Shaping a nanobody against a Poribacteria microcompartment protein

The starting design is a nanobody that lays its CDR3 loop along a strand near the target's N terminus, while its other loops and framework meet the C-terminal helix and tail. The target is a bacterial microcompartment domain-containing protein from a Poribacteria bacterium. All structures and binding effects described here are computed, not measured.

Target sequence: MPIRVEIINAPTEGTIRRLCRRMRFSDQREREEILSRRWGAVALIQGQVAEIFAAADRAEKAADVVIHEIVGACPQHVVVMAIFGDTAAVQAAVQAALEEGR

Starting nanobody: QVQLVESGGGVVQPGRSLRLSCAASGSNTRILREGWYRQAPGKQRELVASIDVATGATNYADSVKGRFTISRDNSKNTMYLQMNSLKPEDTAVYYCYAIVEIIRSEYYYSIPKYWGQGTQVTVSS

Predicted starting complex, target first:
């Protein structure tokens, strides 16, 4: 099952704000963390629910990144996660997400 | 697009060796990582070995450490899995995979994963 990946280097403030509007935060502090930091990159990974949650867990274990689900346009068990970090961390996180059993 | 073609599978007796090859072809590709998964009947597929193309750093499943060696010939764009001291539990379909960087612009790129079609390895007396 292919996970789809798009990586944006040096995302614009507008890109970050648009992503934030599609995220659910447990409190305002969590939201402010995303909006206040200058991210080197953001990756979007898309796939089936079970696979993408496992991939996100691998990504978090592999690099210093912050991950949030992107909600709202998810037909039939498709999930999107946004992975925020510096450029090197995001690349490492995505590679871990794509390699099962690491 | 990248296409991966495995070869080298077959039937061998326990204790013998096989070498699998995975030839990569396709335009405009930068392979970041390659490796092998295997899947035995009725089991989930498992990572066997992988190699970081830029650094040569390798990773192995515990079940194959010391017996299997992954390597790459960059001039032929071909990856190998040397499988020594084969055991019946190594019987599976072996799939190569590649994680490839596709740069579309200064700011936008993707890292798709490609799979080969698989090659059967059977270890039995």
């Amino acid at each position: 099952m292919p996970i789809r990946v798009e990586i944006i280097n040096a995302p614009t403030e507008g890109t970050i704000r648009r992503l934030c509007r599609r995220m659910r935060f447990s409190d305002q502090r969590e939201r402010e963390e995303i909006l206040s930091r200058r991210w080197g990159a953001v990756a979007l990974i898309q796939g089936q629910v079970a696979e993408i949650f496992a991939a996100a867990d691998r990504a978090e274990k592999a690099a210093d990144v912050v991950i949030h689900e992107i909600v709202g346009a998810c037909p039939q068990h498709v999930v999107v996660m946004a992975i925020f970090g510096d450029t090197a961390a995001v690349q490492a996180a995505v590679q871990a997400a794509l390699e099962e059993g690491r | 697009q990248v296409q991966l073609v495995e070869s080298g599978g077959g039937v061998v007796q326990p204790g013998r060796s096989l070498r699998l090859s995975c030839a990569a072809s396709g335009s405009n590709t930068r392979i970041l990582r390659e490796g092998w998964y295997r899947q035995a009947p009725g089991k989930q597929r498992e990572l066997v070995a992988s190699i970081d193309v830029a650094t040569g750093a390798t990773n192995y499943a515990d079940s194959v450490k010391g017996r299997f060696t992954i390597s790459r010939d960059n001039s032929k764009n071909t990856m190998y899995l040397q499988m020594n001291s084969l055991k019946p539990e190594d019987t599976a379909v072996y799939y190569c995979y590649a994680i490839v960087e596709i740069i579309r612009s200064e700011y936008y790129y993707s890292i798709p994963k490609y799979w080969g079609q698989g090659t059967q390895v059977t270890v039995s007396s």

Numbering is sequential along each chain and follows no antibody scheme. Along the strand, binder Tyr107 and Tyr109 make backbone hydrogen bonds with target Asn9 and Ile7, and binder Arg104 pairs with target Glu6. Binder Ile111 sits between strand and helix, while binder Arg33, Ser50 and Tyr97 gather around target Glu99. Each variant is compared with the reference, the best design so far, which at first is this one.

What does Arg33Lys do? In the binder's CDR1, Arg33 rests against target Glu99 and forms a salt bridge with it, but also lies near the like charge of target Arg102.

Result: The variant ranks lower. It cannot be placed reliably on the target, so contacts offer no explanation. Keeping the positive charge is apparently not enough in this background.

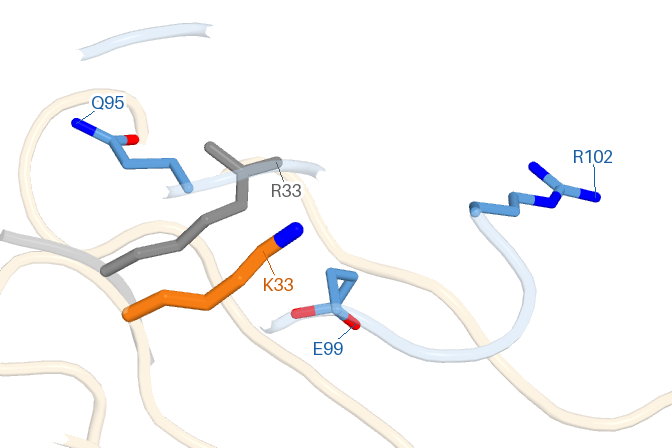
Arg33Lys near target Gln95, Glu99 and Arg102, with the old side chain gray, the new one orange and target residues blue. In every panel, a dashed line is a polar contact in that particular model; a bond that most other predictions lack is treated as absent in the text.

How does Lys113Ile fare? Binder Lys113, in CDR3, leans on target Leu98 and hydrogen bonds to its backbone.

Result: Predicted binding is essentially unchanged, and the reference stays. Isoleucine loses the hydrogen bond and only grazes Leu98, while binder Ser110 gains a hydrogen bond to the backbone of target Val5. The loss and gain may offset each other.

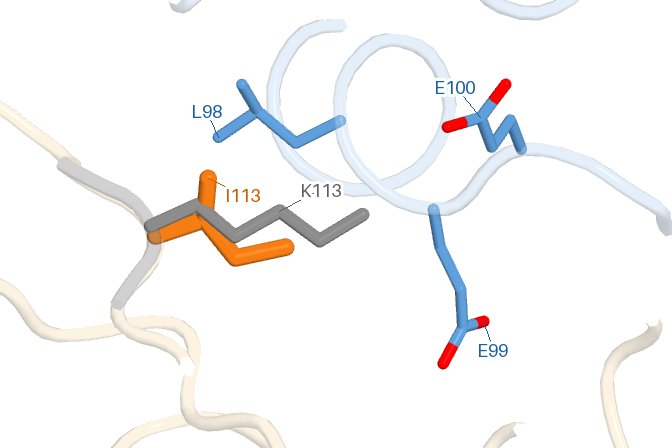
Lys113Ile with target Leu98, Glu99 and Glu100.

What happens with Tyr97His/Tyr107Ile/Tyr108Glu/Tyr109Ile? Among these CDR3 tyrosines, Tyr97 hydrogen bonds to target Glu99, Tyr107 contacts target Ala10, Tyr108 covers target Ile8, and Tyr109 lies against target Ile7 and Asn9.

Result: The predicted effect is negative, and the binding position becomes uncertain. Backbone pairing does not require tyrosine, but the rings may supply packing that supports it. No single substitution can be blamed.

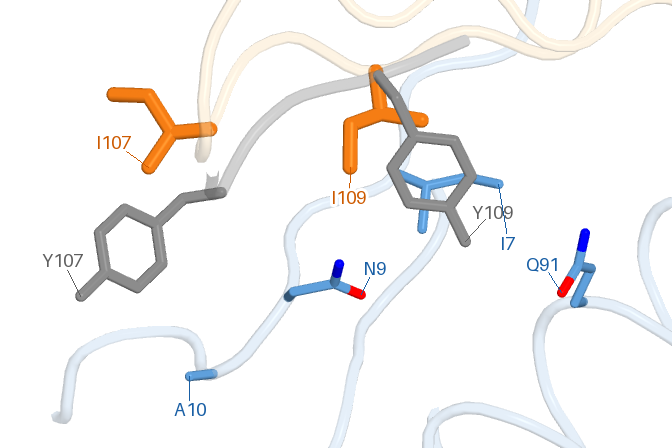
Tyr109Ile and Tyr107Ile overlaid on the earlier design's pose, with target Ile7, Asn9, Ala10 and Gln91.

Does Leu32Ser make a difference? Binder Leu32, in CDR1, has only light contact with Gln91 and Gln95 on the target helix.

Result: This variant scores below the reference and gives no dependable model of the complex. Serine may be too short to reach the helix or to support the loop as a longer side chain does.

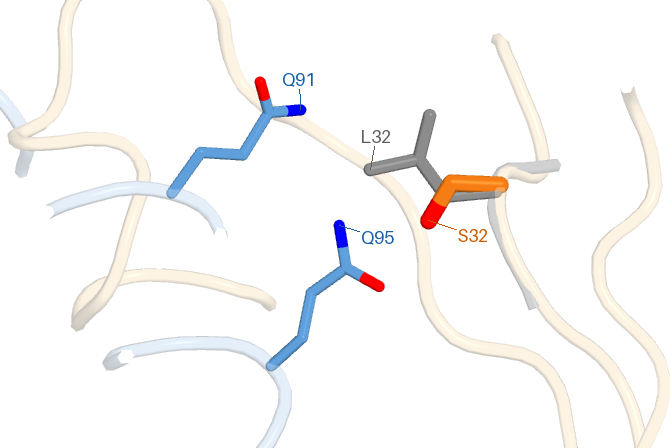
Leu32Ser overlaid on the earlier design's pose, with target Gln91 and Gln95.

What about Glu106Leu? Binder Glu106, in CDR3, just brushes target Asn9.

Result: Predicted binding is reduced, with no clear placement of the nanobody. So faint a contact does not explain the loss, though a largely exposed position may suit a charged residue better than a hydrophobic one.

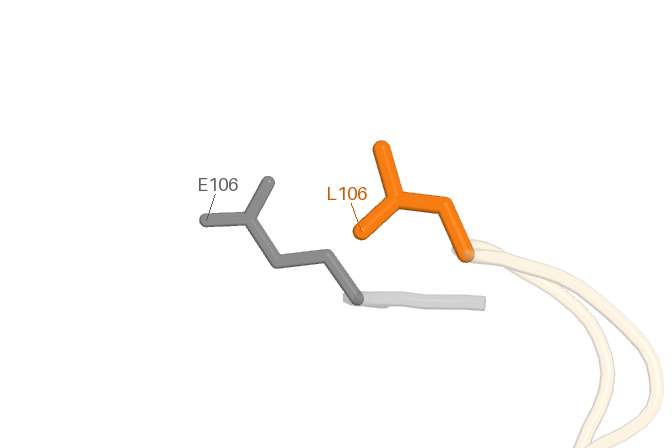
Glu106Leu overlaid on the earlier design's pose, with no target residue near enough to draw.

How does Arg33Phe compare? It puts an uncharged ring where binder Arg33 pairs with target Glu99, close to target Arg102.

Result: It ranks lower, and its position on the target is unresolved. Phenylalanine removes the like charge near Arg102 but cannot form the salt bridge. That may contribute, although the lysine variant suggests that charge is not the whole story.

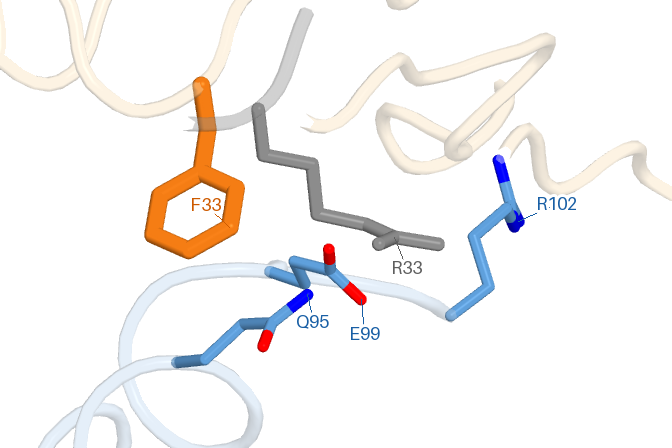
Arg33Phe with target Gln95, Glu99 and Arg102.

What follows from Ile111Met? Binder Ile111, in CDR3, occupies a hydrophobic patch formed by target Ile7, Val94 and Leu98.

Result: The modelled interface improves, and this variant becomes the reference. Methionine keeps Val94 and Leu98 and reaches target Val5 and Gln95 in place of Ile7. Its longer, flexible chain probably fits better between strand and helix. The gain comes even though binder Arg45 loses its salt bridge to target Glu100 and binder Lys113 stops leaning on Leu98.

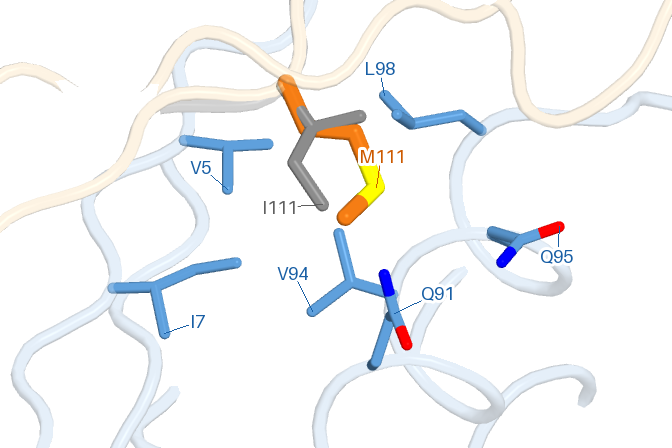
Ile111Met among target Val5, Ile7, Gln91, Val94, Gln95 and Leu98.

Where does Leu32Arg rank? In the new reference, binder Leu32 rests against target Gln91 and Gln95.

Result: It ranks about level and is not kept. Arginine only skims the glutamines, while binder Met111 picks up contact with target Ile7. Set beside the serine variant, this suggests that length matters more than hydrophobicity at position 32.

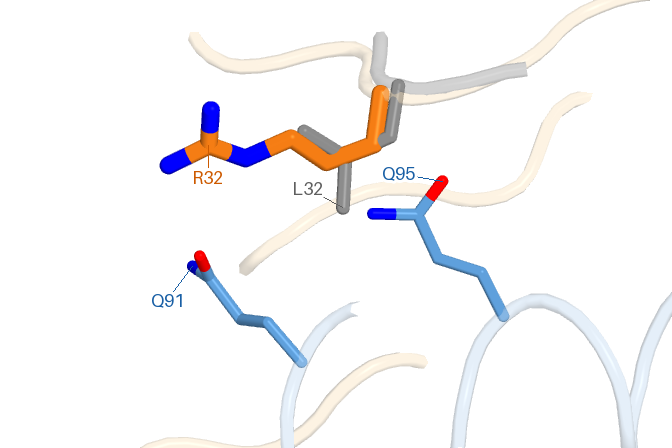
Leu32Arg beside target Gln91 and Gln95.

What is the effect of Arg104Asn? Binder Arg104, in CDR3, forms a salt bridge with Glu6 on the target strand.

Result: Predicted binding is sharply reduced, and no reliable arrangement emerges. Short, neutral asparagine cannot reproduce the charge pair, which probably helps hold the loop in register with the strand.

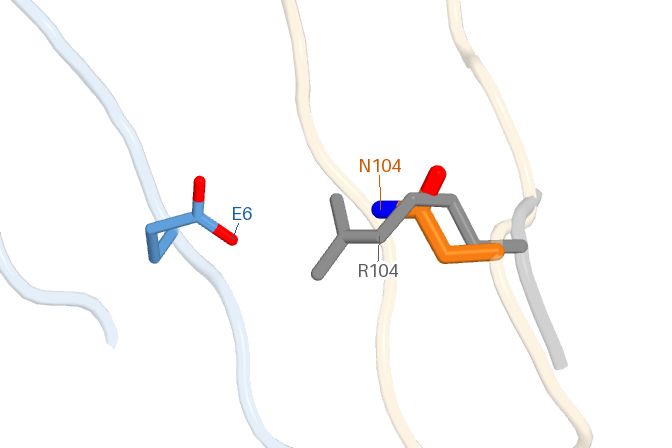
Arg104Asn with target Glu6.

And Asp52Thr? Binder Asp52, in CDR2, makes only glancing contact with target Gln95.

Result: The variant scores far below the reference, with its placement in doubt. The direct contact does not account for so large an effect. Aspartate might help organize the binder's own loops, but that is conjecture.

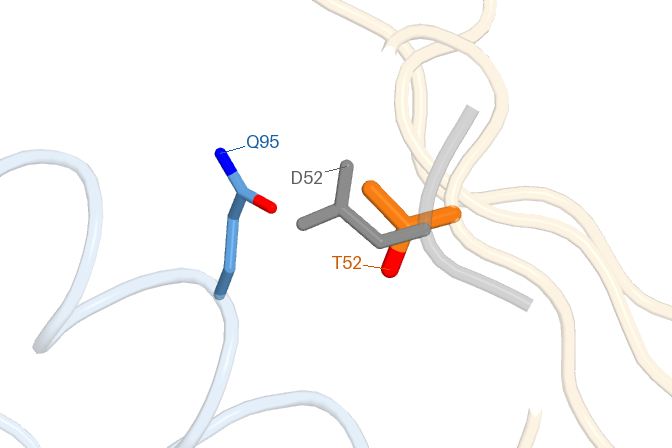
Asp52Thr near target Gln95.

What does Leu32Lys/Ile99Lys/Tyr109Pro/Ser110Tyr do? At the helix, binder Leu32 meets target Gln91 and Gln95, and binder Ile99 meets target Leu98. At the strand, binder Tyr109 pairs with the backbone of target Ile7 and hydrogen bonds to target Asn9, while binder Ser110 lightly touches target Val5.

Result: The predicted effect is strongly negative, and the complex is poorly defined. Proline lacks the backbone amide hydrogen used in strand pairing, and Lys99 would bring a charge to a hydrophobic contact. Either could hurt, but their effects cannot be separated from the rest.

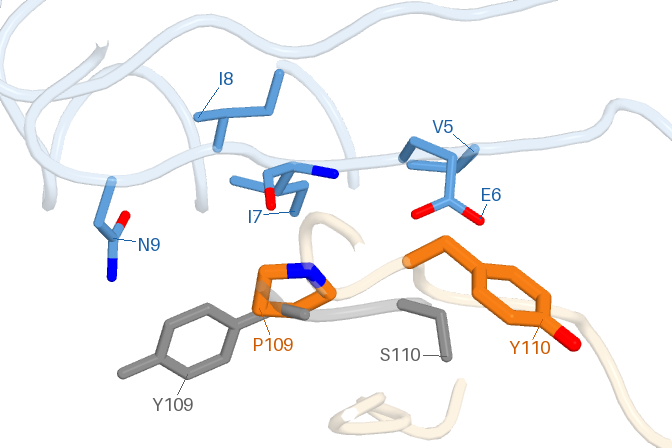
Tyr109Pro and Ser110Tyr overlaid on the earlier design's pose, along target Val5 through Asn9.

How does Met111Glu perform? Binder Met111 nestles against target Val5, Val94, Gln95 and Leu98.

Result: The modelled interface deteriorates greatly, leaving no trustworthy pose. Glutamate is similar to methionine in length, so the likely problem is the cost of burying a negative charge among mostly hydrophobic side chains.

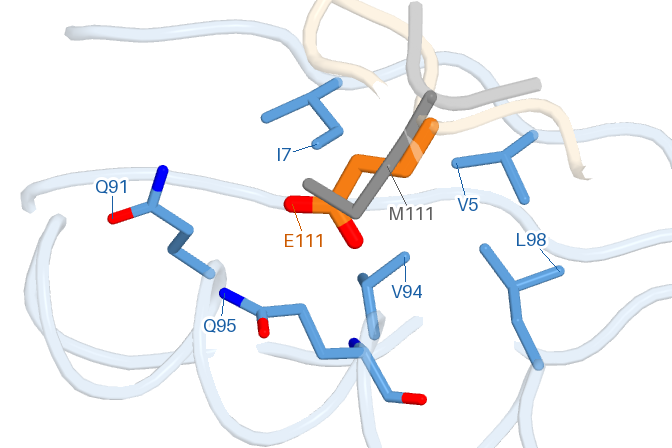
Met111Glu overlaid on the earlier design's pose, with target Val5, Ile7, Gln91, Val94, Gln95 and Leu98.

What comes of reversing a charge with Glu101Lys? Binder Glu101, in CDR3, hydrogen bonds to target Gln91.

Result: Predicted binding is improved, and Lys101 joins Met111 in the reference. Lysine also hydrogen bonds to Gln91, whose amide can act as donor or acceptor, and binder Met111 now contacts that glutamine too. The benefit may come from this closer packing or from a more suitable local charge.

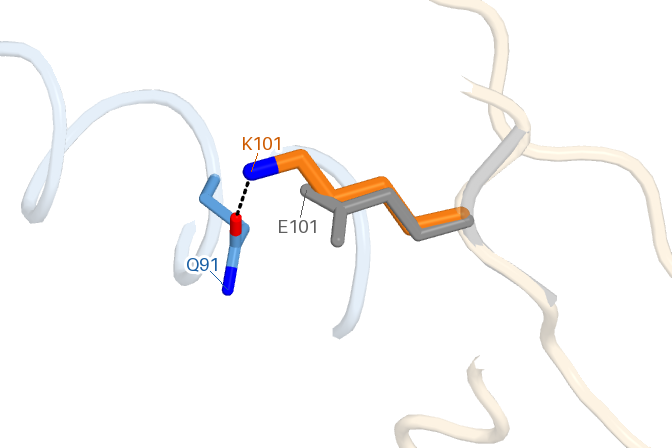
Glu101Lys beside target Gln91.

How does Arg33Lys behave in this background? Binder Arg33 still lies against target Glu99 in a salt bridge, but is no longer close to target Arg102.

Result: The predicted effect is about neutral, so the reference keeps arginine. Lysine preserves both the packing and the salt bridge. Since the same substitution ranks lower in the starting design, the CDR3 changes may have made the interface more tolerant.

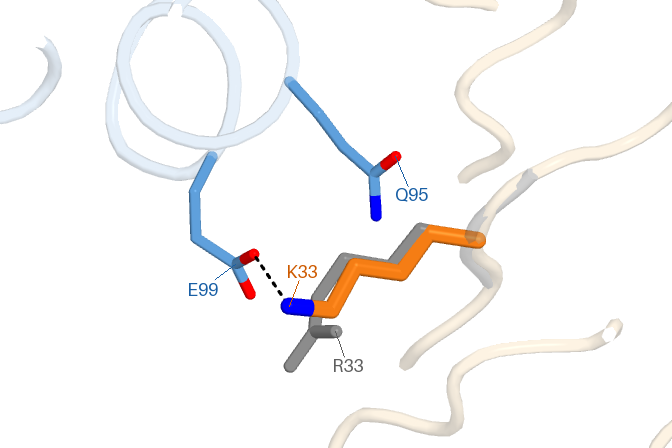
Arg33Lys with target Gln95 and Glu99.

What changes with Tyr108Arg? The ring of binder Tyr108 lies over Ile8 on the target strand.

Result: The variant ranks lower. Arginine forms a salt bridge with target Glu6 but gives up the Ile8 contact. Glu6 already has a partner in binder Arg104, so another charge pair is plausibly worth less than the hydrophobic cover it replaces.

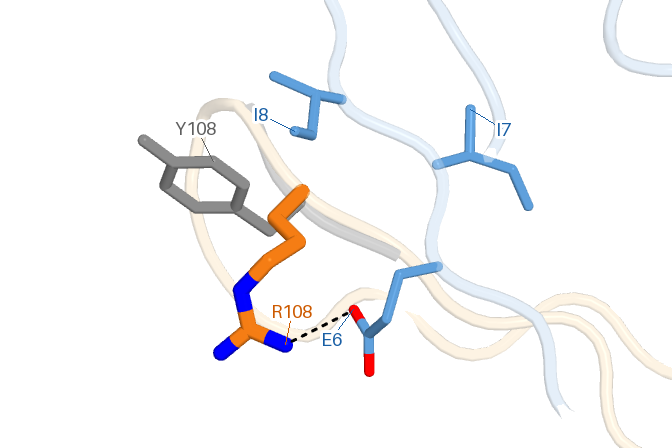
Tyr108Arg with target Glu6, Ile7 and Ile8.

How does Asn28Gly/Arg30Ile/Arg33Lys/Pro112Leu fare? Binder Asn28 and Arg30 in CDR1 and Pro112 in CDR3 have no persistent contact with the target, while binder Arg33 pairs with target Glu99.

Result: It scores above the reference, and all four substitutions carry forward. Lys33 keeps the salt bridge, Leu112 grazes target Leu98, and binder Ser110 gains a hydrogen bond to the backbone of target Val5. Arg33Lys alone is neutral here, so the gain presumably involves the other substitutions, perhaps through loop shape, but none can be credited individually.

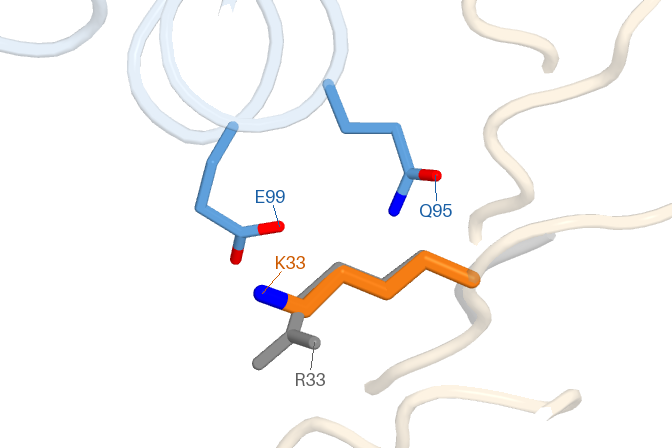
Arg33Lys in the combined variant, with target Gln95 and Glu99.

What about Ile99Ala/Glu106Tyr/Tyr109Lys/Met111Leu? Binder Ile99 now contacts target Gln95, Leu98 and Glu99, and binder Glu106 brushes target Asn9. Binder Tyr109 pairs with and rests on target Ile7, while binder Met111 spans target Val5, Val94, Gln95 and Leu98.

Result: This variant ranks far lower and cannot be positioned with confidence. Shrinking Ile99, charging position 109 and branching position 111 may together erode the hydrophobic center of the interface, though each substitution's share is unknown.

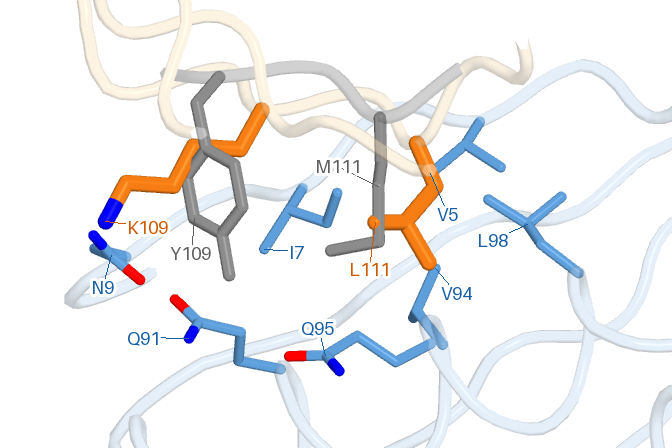
Met111Leu and Tyr109Lys overlaid on the earlier design's pose, with target Val5, Ile7, Asn9, Gln91, Val94, Gln95 and Leu98.

What does Tyr109Ile do by itself? Binder Tyr109 meets target Ile7 through both backbone hydrogen bonding and packing.

Result: Predicted binding is reduced, and tyrosine stays. Isoleucine keeps both interactions, but its neighbors change. Binder Ser110 loses its hydrogen bond to target Val5, and binder Met111 leaves target Val5 and Leu98 while gaining Ile7. The tyrosine therefore seems to help position the next stretch of CDR3.

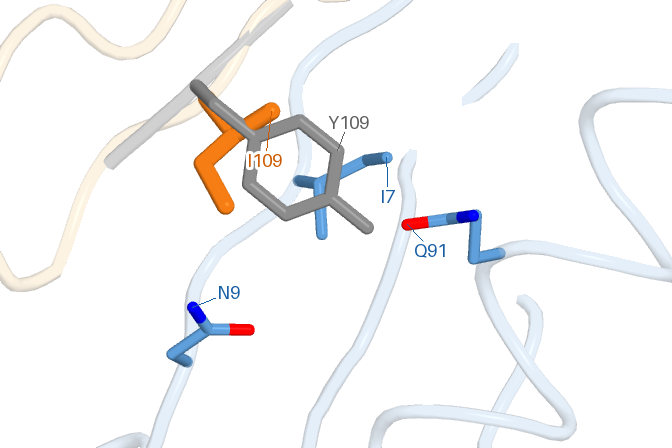
Tyr109Ile with target Ile7, Asn9 and Gln91.

The best design overall carries Asn28Gly/Arg30Ile/Arg33Lys/Glu101Lys/Ile111Met/Pro112Leu. It ranks far higher than the start, and its interface is predicted with confidence.

Final nanobody: QVQLVESGGGVVQPGRSLRLSCAASGSGTIILKEGWYRQAPGKQRELVASIDVATGATNYADSVKGRFTISRDNSKNTMYLQMNSLKPEDTAVYYCYAIVKIIRSEYYYSMLKYWGQGTQVTVSS

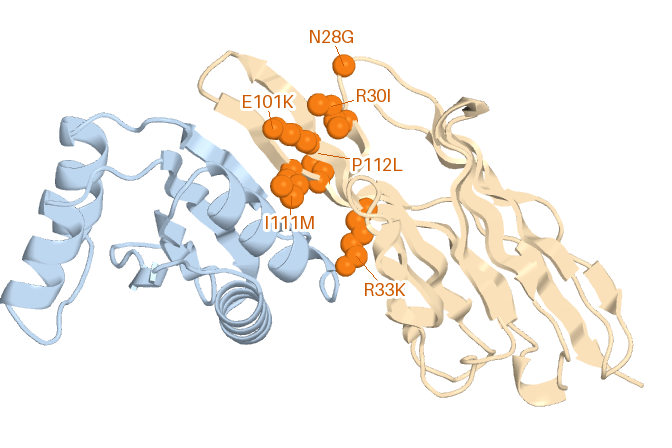
The whole final complex, with the target pale blue, the binder pale orange and side chains that differ from the start as orange spheres.

The predictions favor a binder that grips the target's strand and helix together. Along the strand, they favor backbone pairing from binder positions 107 and 109 to target Asn9 and Ile7, tyrosines at binder positions 108 and 109, and a long positive side chain at 104 facing target Glu6. Between strand and helix, binder position 111 is best served by a flexible hydrophobic residue, with methionine ahead of isoleucine, alongside binder Ile99 against target Leu98.

On the helix, the predictions favor lysine at binder position 101 for target Gln91, a side chain longer than serine at 32, and a positive residue at 33 for target Glu99, with lysine matching arginine only after the CDR3 changes. They disfavor a negative charge at 111, trading the ring at 108 for a salt bridge, and changing several of the central packing residues at once. Even binder Asp52 and Glu106, which hardly meet the target, are predicted to do better than the less polar replacements tried.